A nanobody against a MoaD/ThiS family protein

Our target is a MoaD/ThiS family protein from Candidatus Verstraetearchaeota, a member of a group of small, ubiquitin-like sulfur carriers. The site takes in an exposed face of its beta sheet, the neighbouring loops and the C-terminal tail.

Here is the target: MKVRVKYMAVLRGLSKDPEKDVDFNGSTLAELVDFLRGAEAEPLKSRMFGEGDKMRPDIVVFINDSDSMLTGGMASPLKEGDEIVFLPSVHGG

And here is the starting nanobody: QVQLQESGGGLVQAGGSLRLSCAASGSDMSDYMTTWYRQAPGKQREWVATMITEEELAYASSVEGRFTLSRDNAKNTVYLQMNSLKPEDTAVYYCNLRTIHVMYWGQGTQVTVSS

A model of the two together, with the target as the first chain:
């Protein structure tokens, strides 16, 4: 499945290719995130993933401008040509 | 308790402009990521724009170049300047404040763009 991945804010500056097409074997946000965990390099990888190789809780994800929390979280279905935006929060509070 | 009040919505012709306001009470908005969402009839609520900090702004592809975020710290208010409005921008616009632990929603303001 091919999707468009966009890294925003601090993630953009940590990525060599912050807007790209990603071809991965899967159909859910979790499977895309697993693929990106294996494919992305430092320093982006350390900023996105933390304890237990899980995506950090301050990363907000939009799927075609829908907040992934409203579409099923990590179980959110993806389809061909979807746009996936990763947006870090800088506020921990 | 944090409370949010959106305002500035209304009826406007295509090509026109509106400025939405999201005023907060009960906490300083600068402690939160501020996001605008919108929801058109029969559709899911969709992301419009996010102020992570005053210097870190992000926009959905459908509004980039037309919409601009700003903040007035003295009024504890975030603005969404909406230019070159299209009928497709017709929706209820919601303000959201969040951290990784909490989020707060406003009640929404209607924007209607006639052709």
């Amino acid at each position: 499945m091919k999707v468009r991945v966009k890294y925003m804010a601090v993630l953009r500056g940590l990525s060599k290719d912050p807007e790209k097409d990603v071809d991965f074997n899967g159909s859910t946000l979790a499977e895309l995130v697993d693929f990106l965990r294996g494919a992305e390099a430092e320093p982006l990888k350390s900023r996105m993933f933390g304890e237990g190789d899980k995506m950090r809780p301050d990363i907000v994800v939009f799927i075609n401008d829908s907040d992934s929390m409203l579409t099923g979280g990590m179980a959110s279905p993806l389809k061909e040509g979807d746009e996936i935006v990763f947006l870090p929060s800088v506020h921990g509070g | 308790q944090v409370q949010l009040q959106e305002s500035g919505g209304g009826l406007v012709q295509a090509g026109g402009s509106l400025r939405l306001s999201c005023a907060a009470s009960g906490s300083d908005m600068s402690d939160y990521m501020t996001t605008w969402y919108r929801q058109a009839p029969g559709k899911q609520r969709e992301w419009v724009a996010t102020m992570i900090t005053e210097e870190e702004l992000a926009y959905a592809s459908s509004v980039e170049g037309r919409f601009t975020l700003s903040r007035d710290n003295a009024k504890n208010t975030v603005y969404l300047q909406m230019n070159s409005l299209k009928p497709e921008d017709t929706a209820v616009y919601y303000c959201n404040l969040r951290t990784i632990h909490v989020m707060y929603w406003g009640q929404g303001t209607q924007v209607t763009v006639s052709s």

Residues are numbered sequentially along each chain, without an antibody numbering scheme. All the structures and outcomes you will meet come from computation, and none from experiment.

At the outset, the binder's framework Trp47 lies against target Phe62, Asp65 and Val85. In CDR2, Thr50 and Ile52 rest on target Leu87, while in CDR3, Arg98 forms a salt bridge with target Asp67. Each variant is compared with its parent, the best design so far, and its mutations carry forward only if it improves on that parent.

We begin with Y59H and R98V: a worse binder, by prediction. In the parent, Tyr59 only grazes target Met8, whereas Arg98 pairs with target Asp67. Valine is short and uncharged, so the lost salt bridge is a plausible cause, but the variant has no reliable pose in which to check.

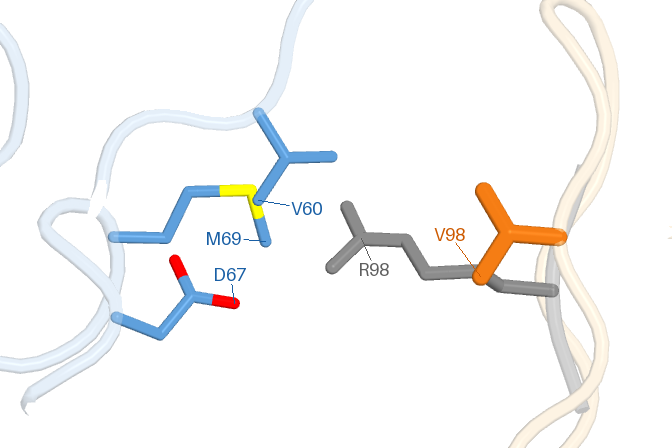
R98V near target Val60, Asp67 and Met69, with the old side chain gray, the new one orange and target residues blue. The close-ups each come from a single predicted structure, whose polar contacts are dashed; only those that persist from model to model count as bonds in the text.

The predicted verdict on A58I, I100L and M103L is reduced binding. The binder's Ala58 and Met103 brush target Leu87 and Met69 respectively, and Ile100 sits against target Asp58. All three positions stay hydrophobic, which points to size or shape, although the complex is too uncertain to say where.

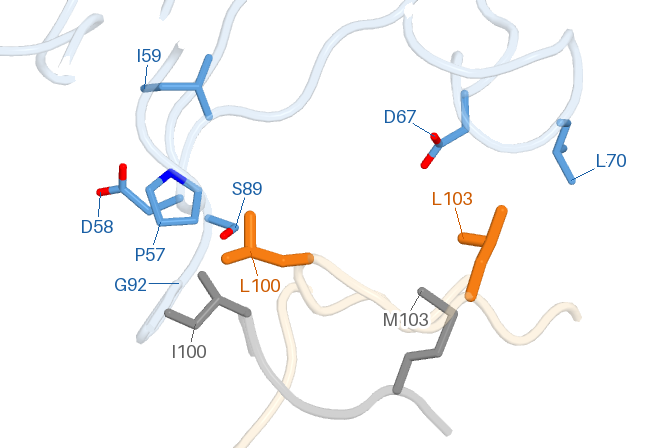
I100L and M103L, with target Pro57, Asp58, Asp67 and Leu70.

With M33Q and I100W, the binder is expected to hold the target about as firmly. Gln33 keeps methionine's contact with target Ser89 and adds Val90. Trp100 still meets target Asp58, reaches His91 and makes a backbone hydrogen bond with Val90, while the binder's Ile52 trades target Val90 for Pro88. The extra contacts bring no clear gain, and the parent stays.

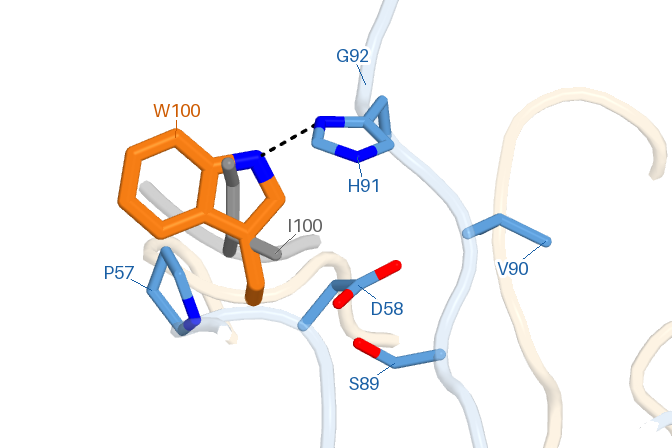
I100W, with target Asp58, Val90 and His91.

If I52N and E56D were made, binding would probably be greatly improved. Ile52 lies on target Leu87 and Val90, with a backbone hydrogen bond to His91. Asn52 instead hydrogen-bonds to the backbone of target Pro88 and rests against Ser89. Asp56 settles on target Ala9, which the longer glutamate only skims. Elsewhere, the binder's Arg45 gains target Leu70, while some framework packing on target Phe62 and Asp65 goes. A small amide plausibly suits the tail's exposed backbone, though the two mutations share the credit. This becomes the parent.

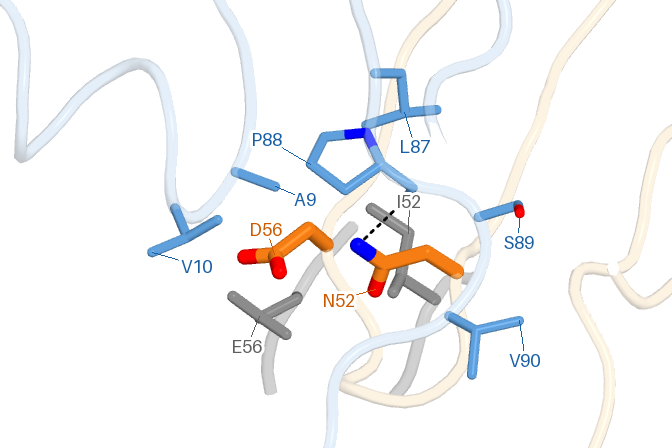
I52N and E56D, with target Ala9, Leu87, Pro88 and Ser89.

Next come R98Y, I100G and M103Q, a large predicted step backward. The parent's Arg98 touches target Val60 as well as pairing with Asp67, while Ile100 covers target Asp58 and Met103 covers target Met69. No dependable pose emerges. Tyrosine has no positive charge and glycine no side chain, so CDR3 may lose its grip in both places.

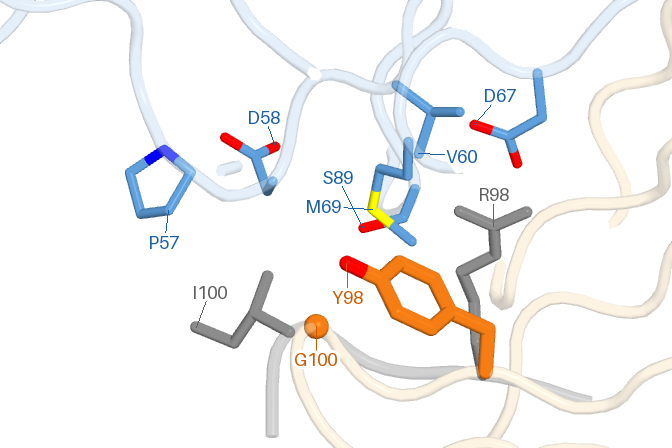
R98Y and I100G, with target Asp58, Val60, Asp67 and Met69.

Now M33E, T50W and E54H: a far worse binder in the prediction. The parent's Met33 spans target Val60, Leu87 and Ser89, Thr50 sits on target Leu87, and Glu54 meets target His91. The variant cannot be placed with confidence. A charge beside that hydrophobic patch could be costly, as could a bulky indole where threonine fits.

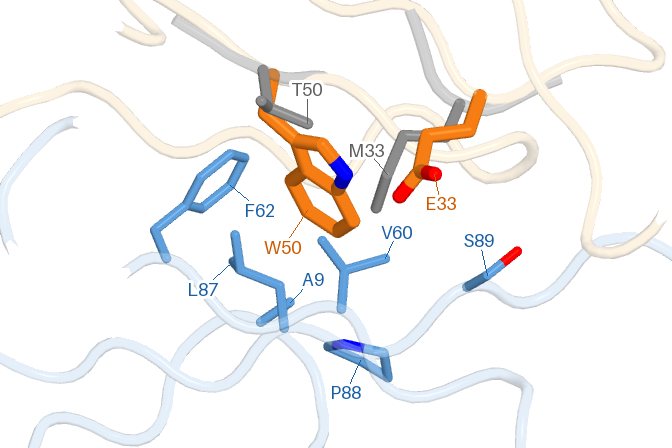
T50W and M33E, with target Val60, Phe62, Leu87 and Ser89.

The computed verdict on D28T, M33L and M103Q is improved binding. Neither residue at binder position 28 makes a lasting contact. Leu33 keeps target Val60 but gives up Leu87 and Ser89, and Gln103 lies on target Met69 as methionine does. The binder's Arg98 also leaves target Val60. These contacts do not explain the gain, but all three mutations carry forward. Notice that M103Q has now appeared in both a loss and a gain: a group's result says little about any one member.

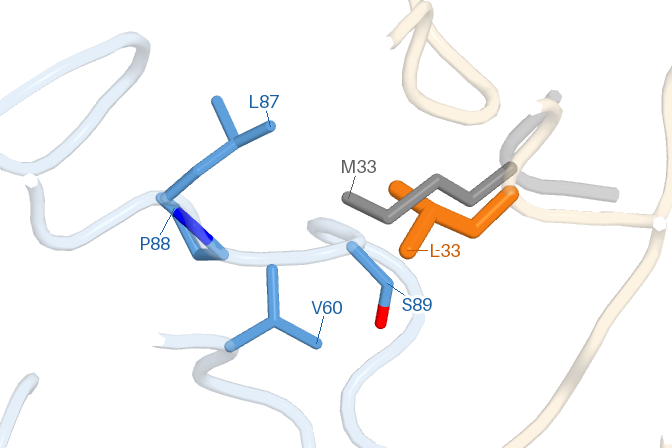
M33L, with target Val60, Leu87 and Ser89.

With T53D and E54G, the binder is predicted to hold the target more firmly. Thr53 hydrogen-bonds to the backbone of target Ser89. Asp53 packs against target Ser89 and Val90, and hydrogen-bonds to the backbone of Val90 and His91 and to the histidine itself. A carboxylate is well suited to accepting bonds from backbone NH groups. Position 54 stays peripheral, moving from the edge of target His91 to that of Val90, though glycine may help the loop turn. This is our new parent.

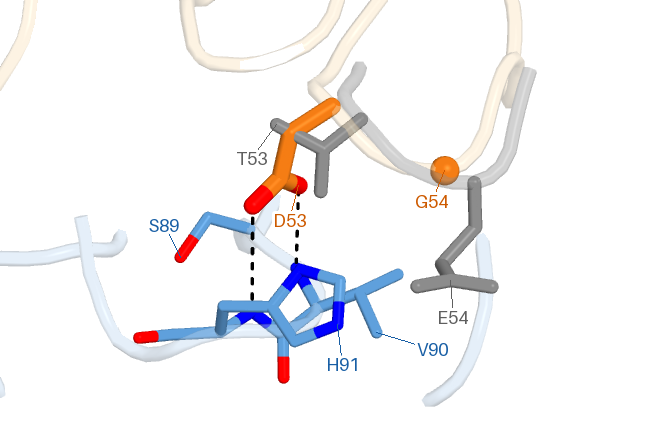
T53D and E54G, with target Ser89, Val90 and His91.

If L33M, N52I and Q103M were made, binding would probably be badly compromised. All three restore starting residues. Met33 adds target Ser89 to Val60, Ile52 swaps the hydrogen bond to target Pro88 for packing on Val90, and Met103 lets go of target Met69. The whole pose shifts: the binder's Tyr37 and Arg45 leave target Leu70, while Tyr37 and Trp47 regain older contacts. This fits a role for Asn52 in setting the binder's position, without isolating it.

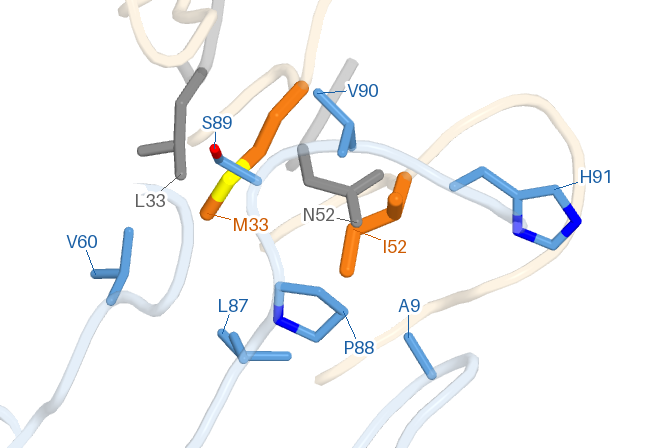
N52I and L33M, with target Val60, Pro88, Ser89 and Val90.

Then we have T50I, D53V and G54H, a steep predicted regression from the parent. There, Thr50 nestles against target Phe62 and Leu87, Asp53 holds the tail, and Gly54 just brushes target Val90. The new pose is unresolved, but valine cannot reproduce aspartate's side-chain hydrogen bonds, and histidine may constrain the turn.

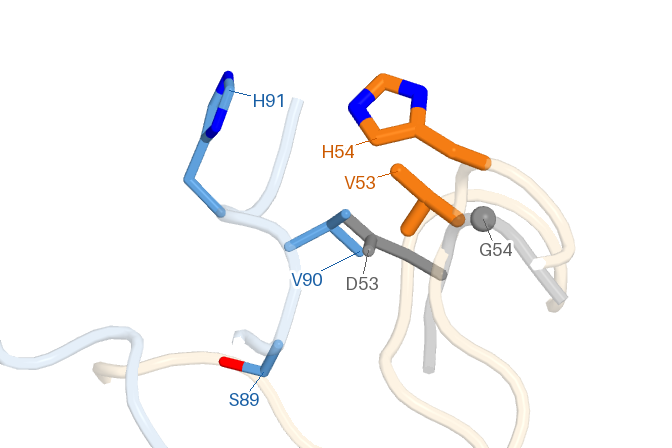
D53V and G54H, with target Ser89, Val90 and His91.

D53N, G54D and D56E: a much worse predicted binder. Asn53 still touches target Val90 but loses the hydrogen bonds to the tail, and Asp54 stays marginal. Glu56 keeps target Ala9 and adds a bond to the backbone of Val10. The binder's Tyr37 and Arg45 again slip off target Leu70. Since asparagine is nearly the shape of aspartate, the lost bonds suggest that the carboxylate itself matters.

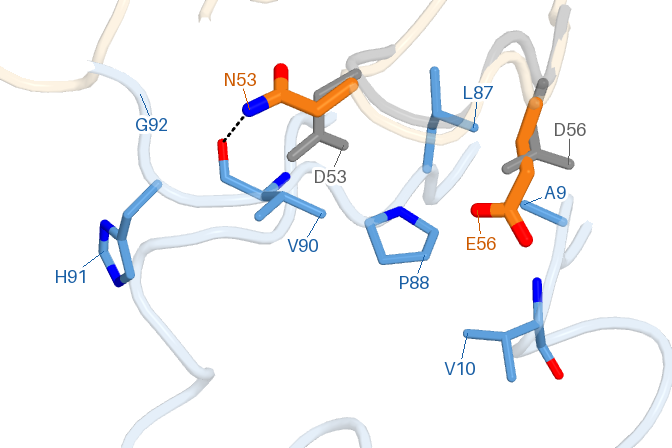
D53N and D56E, with target Ala9, Val10, Val90 and His91.

The modelled verdict on L57F and I100L is sharply reduced binding. The parent's Leu57 hardly reaches target Met8, while Ile100 fits against target Pro57, Asp58 and Gly93. No trustworthy complex results. This is another loss involving Leu100, so branching may matter, but the earlier variant with Trp100 holds level, and Phe57 could equally be responsible.

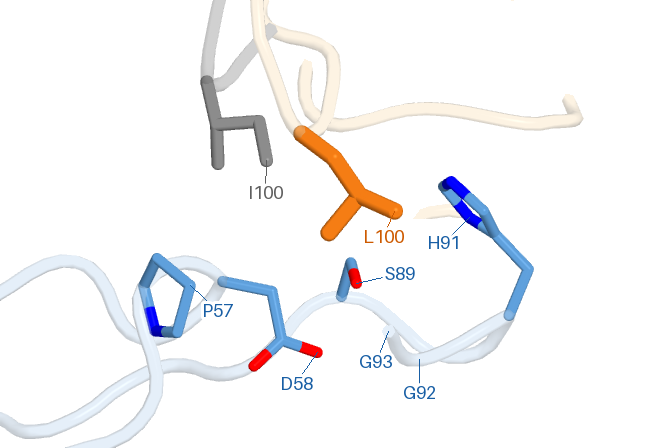
I100L, with target Pro57, Asp58 and Gly93.

With D53E, R98L and Q103E, the binder is expected to hold the target far less firmly, and its placement is uncertain. Glu53 keeps the charge but may overreach the tail. Leu98 cannot form the salt bridge to target Asp67. Glu103, replacing a glutamine on target Met69, brings negative charge toward the same region.

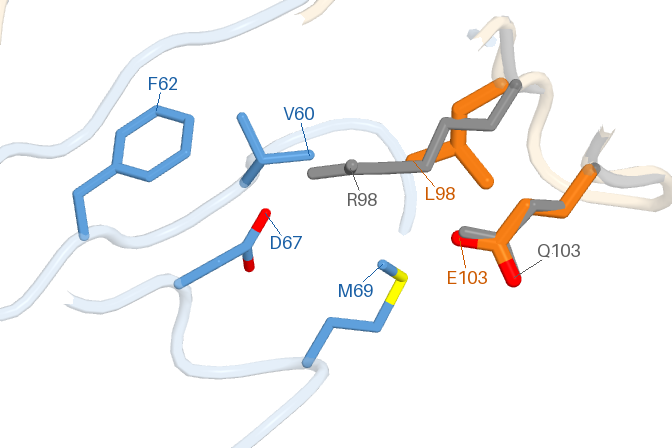
R98L and Q103E laid onto the earlier design's pose, with target Val60, Asp67 and Met69.

If L33F, N52W and R98L were made, binding would probably suffer heavily. Large rings replace the leucine on target Val60 and the asparagine bonded to target Pro88, and the partner for target Asp67 goes too. With no convincing pose, crowding and lost polar contacts both remain possible explanations.

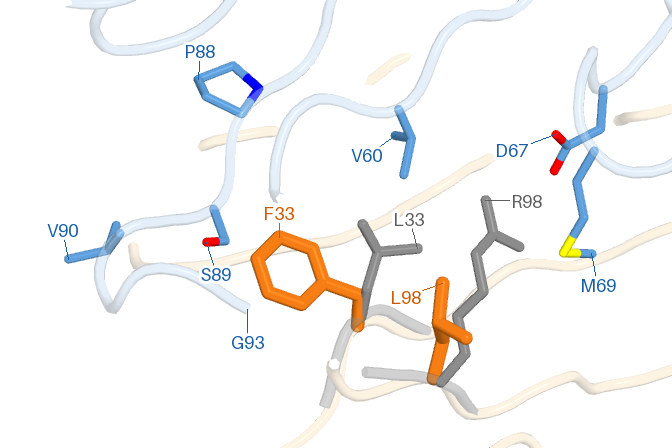
R98L and L33F laid onto the earlier design's pose, with target Val60, Asp67, Met69 and Ser89.

For L33Q, D53S and L57F, the prediction is a large fall from the parent, with no settled pose. Gln33 puts a polar group by target Val60, and Phe57 enlarges a residue at the fringe of target Met8. Glutamine at 33 is tolerated in an earlier variant, so I would look first to Ser53, which is uncharged and probably too short to make aspartate's bonds to the tail.

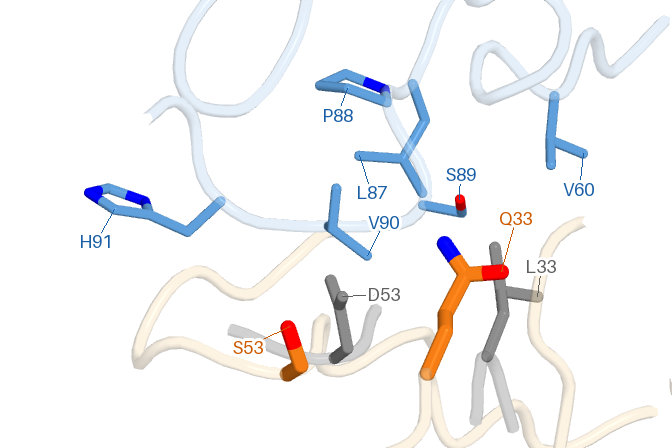
D53S and L33Q, with target Val60, Ser89, Val90 and His91.

N52G, D56F and A58Y: a far worse binder, as modelled. Gly52 removes the amide that bonds to target Pro88, and Phe56 replaces the small aspartate on target Ala9. Tyr58 needs room where alanine lightly meets target Met8, Val85 and Leu87. The rings may crowd this edge, though the geometry is too doubtful to tell.

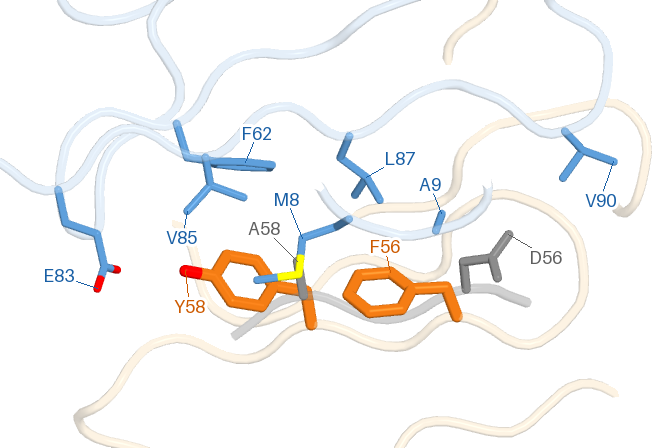
A58Y and D56F, with target Met8, Ala9, Val85 and Leu87.

The predicted verdict on D53H, G54K and D56E is greatly reduced binding. No clear pose is found. Histidine and lysine strip the negative charge from the loop tip beside target Val90 and His91 and add bulk, while Glu56 lengthens the side chain at target Ala9. Losing the carboxylate's hold on the tail is again a reasonable reading.

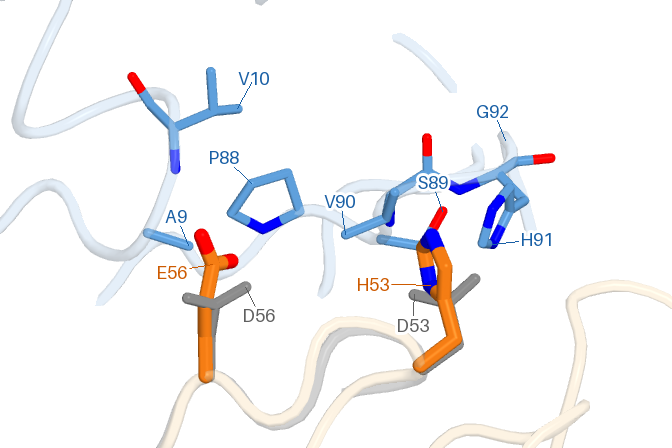
D53H and D56E laid onto the earlier design's pose, with target Ala9, Val90 and His91.

With T50L and R98N, the binder is computed to hold the target much more loosely, in no well-defined position. Leucine might seem a natural match for target Phe62 and Leu87, but it needs more room than threonine. Asparagine, although polar, lacks the charge and reach that Arg98 brings to target Asp67 and Met69.

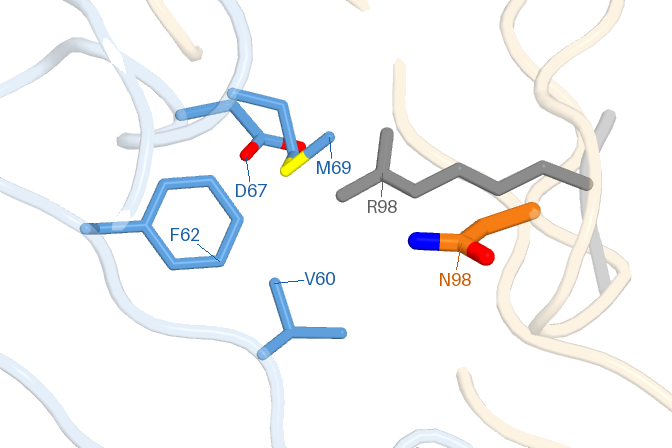
R98N, with target Val60, Asp67 and Met69.

If N52I and D53T were made, binding would probably be severely weakened. Both are starting residues, and they remove the amide bonded to target Pro88 and the carboxylate bonded to target Val90 and His91. The model cannot seat this variant reliably. The result supports the value of the pair in this parent, without dividing it between them.

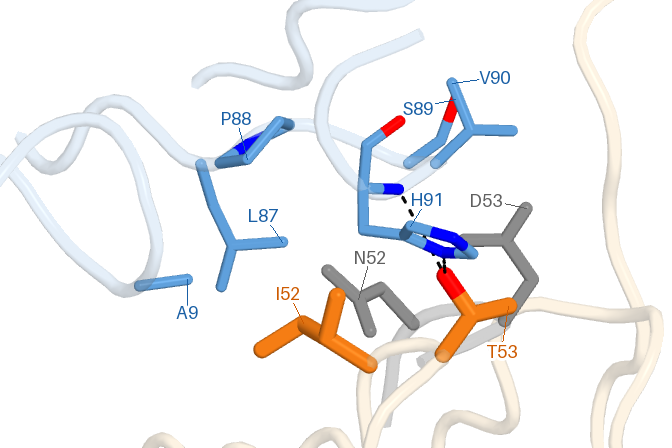
D53T and N52I, with target Pro88, Ser89, Val90 and His91.

The best design overall is therefore the parent carrying D28T, M33L, I52N, T53D, E54G, E56D and M103Q. Its interface is confidently modelled, and it is predicted to bind far better than the starting nanobody.

Here is its sequence: QVQLQESGGGLVQAGGSLRLSCAASGSTMSDYLTTWYRQAPGKQREWVATMNDGEDLAYASSVEGRFTLSRDNAKNTVYLQMNSLKPEDTAVYYCNLRTIHVQYWGQGTQVTVSS

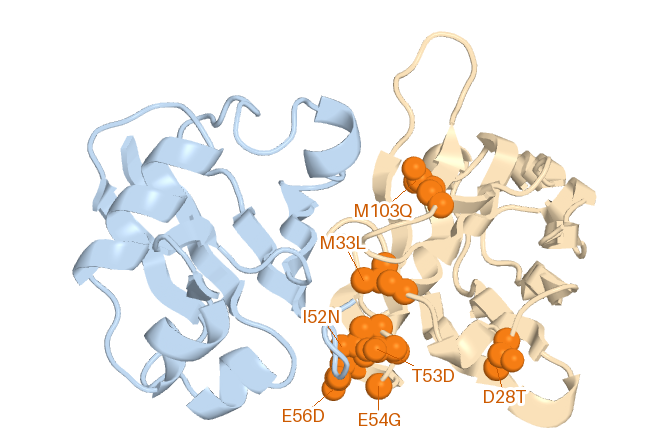
The whole final complex, with the target pale blue, the binder pale orange and side chains that differ from the start as orange spheres.

So what does this target want from a binder? Along its tail, from Pro88 to His91, the predictions favor short hydrogen-bonding side chains in CDR2: asparagine at 52 and aspartate at 53, with glycine beside them and Asp56 on target Ala9. Over target Val60, Phe62 and Leu87, they favor the modest bulk of the binder's Leu33 and Thr50, alongside framework Trp47. At target Asp67 they favor a long, positive partner, Arg98, supported by a hydrogen bond from Tyr37. Around these, the binder's Ile100 covers target Pro57, Asp58 and Gly93, Gln103 meets target Met69, and Tyr37 and Arg45 meet target Leu70.

The predictions argue against replacing Arg98, Asn52 or Asp53, and against enlarging positions 50 and 58 or adding aromatic rings to CDR2. Every mutation here comes in company, so these are patterns across variants, and whether any of the designs really binds is still unknown.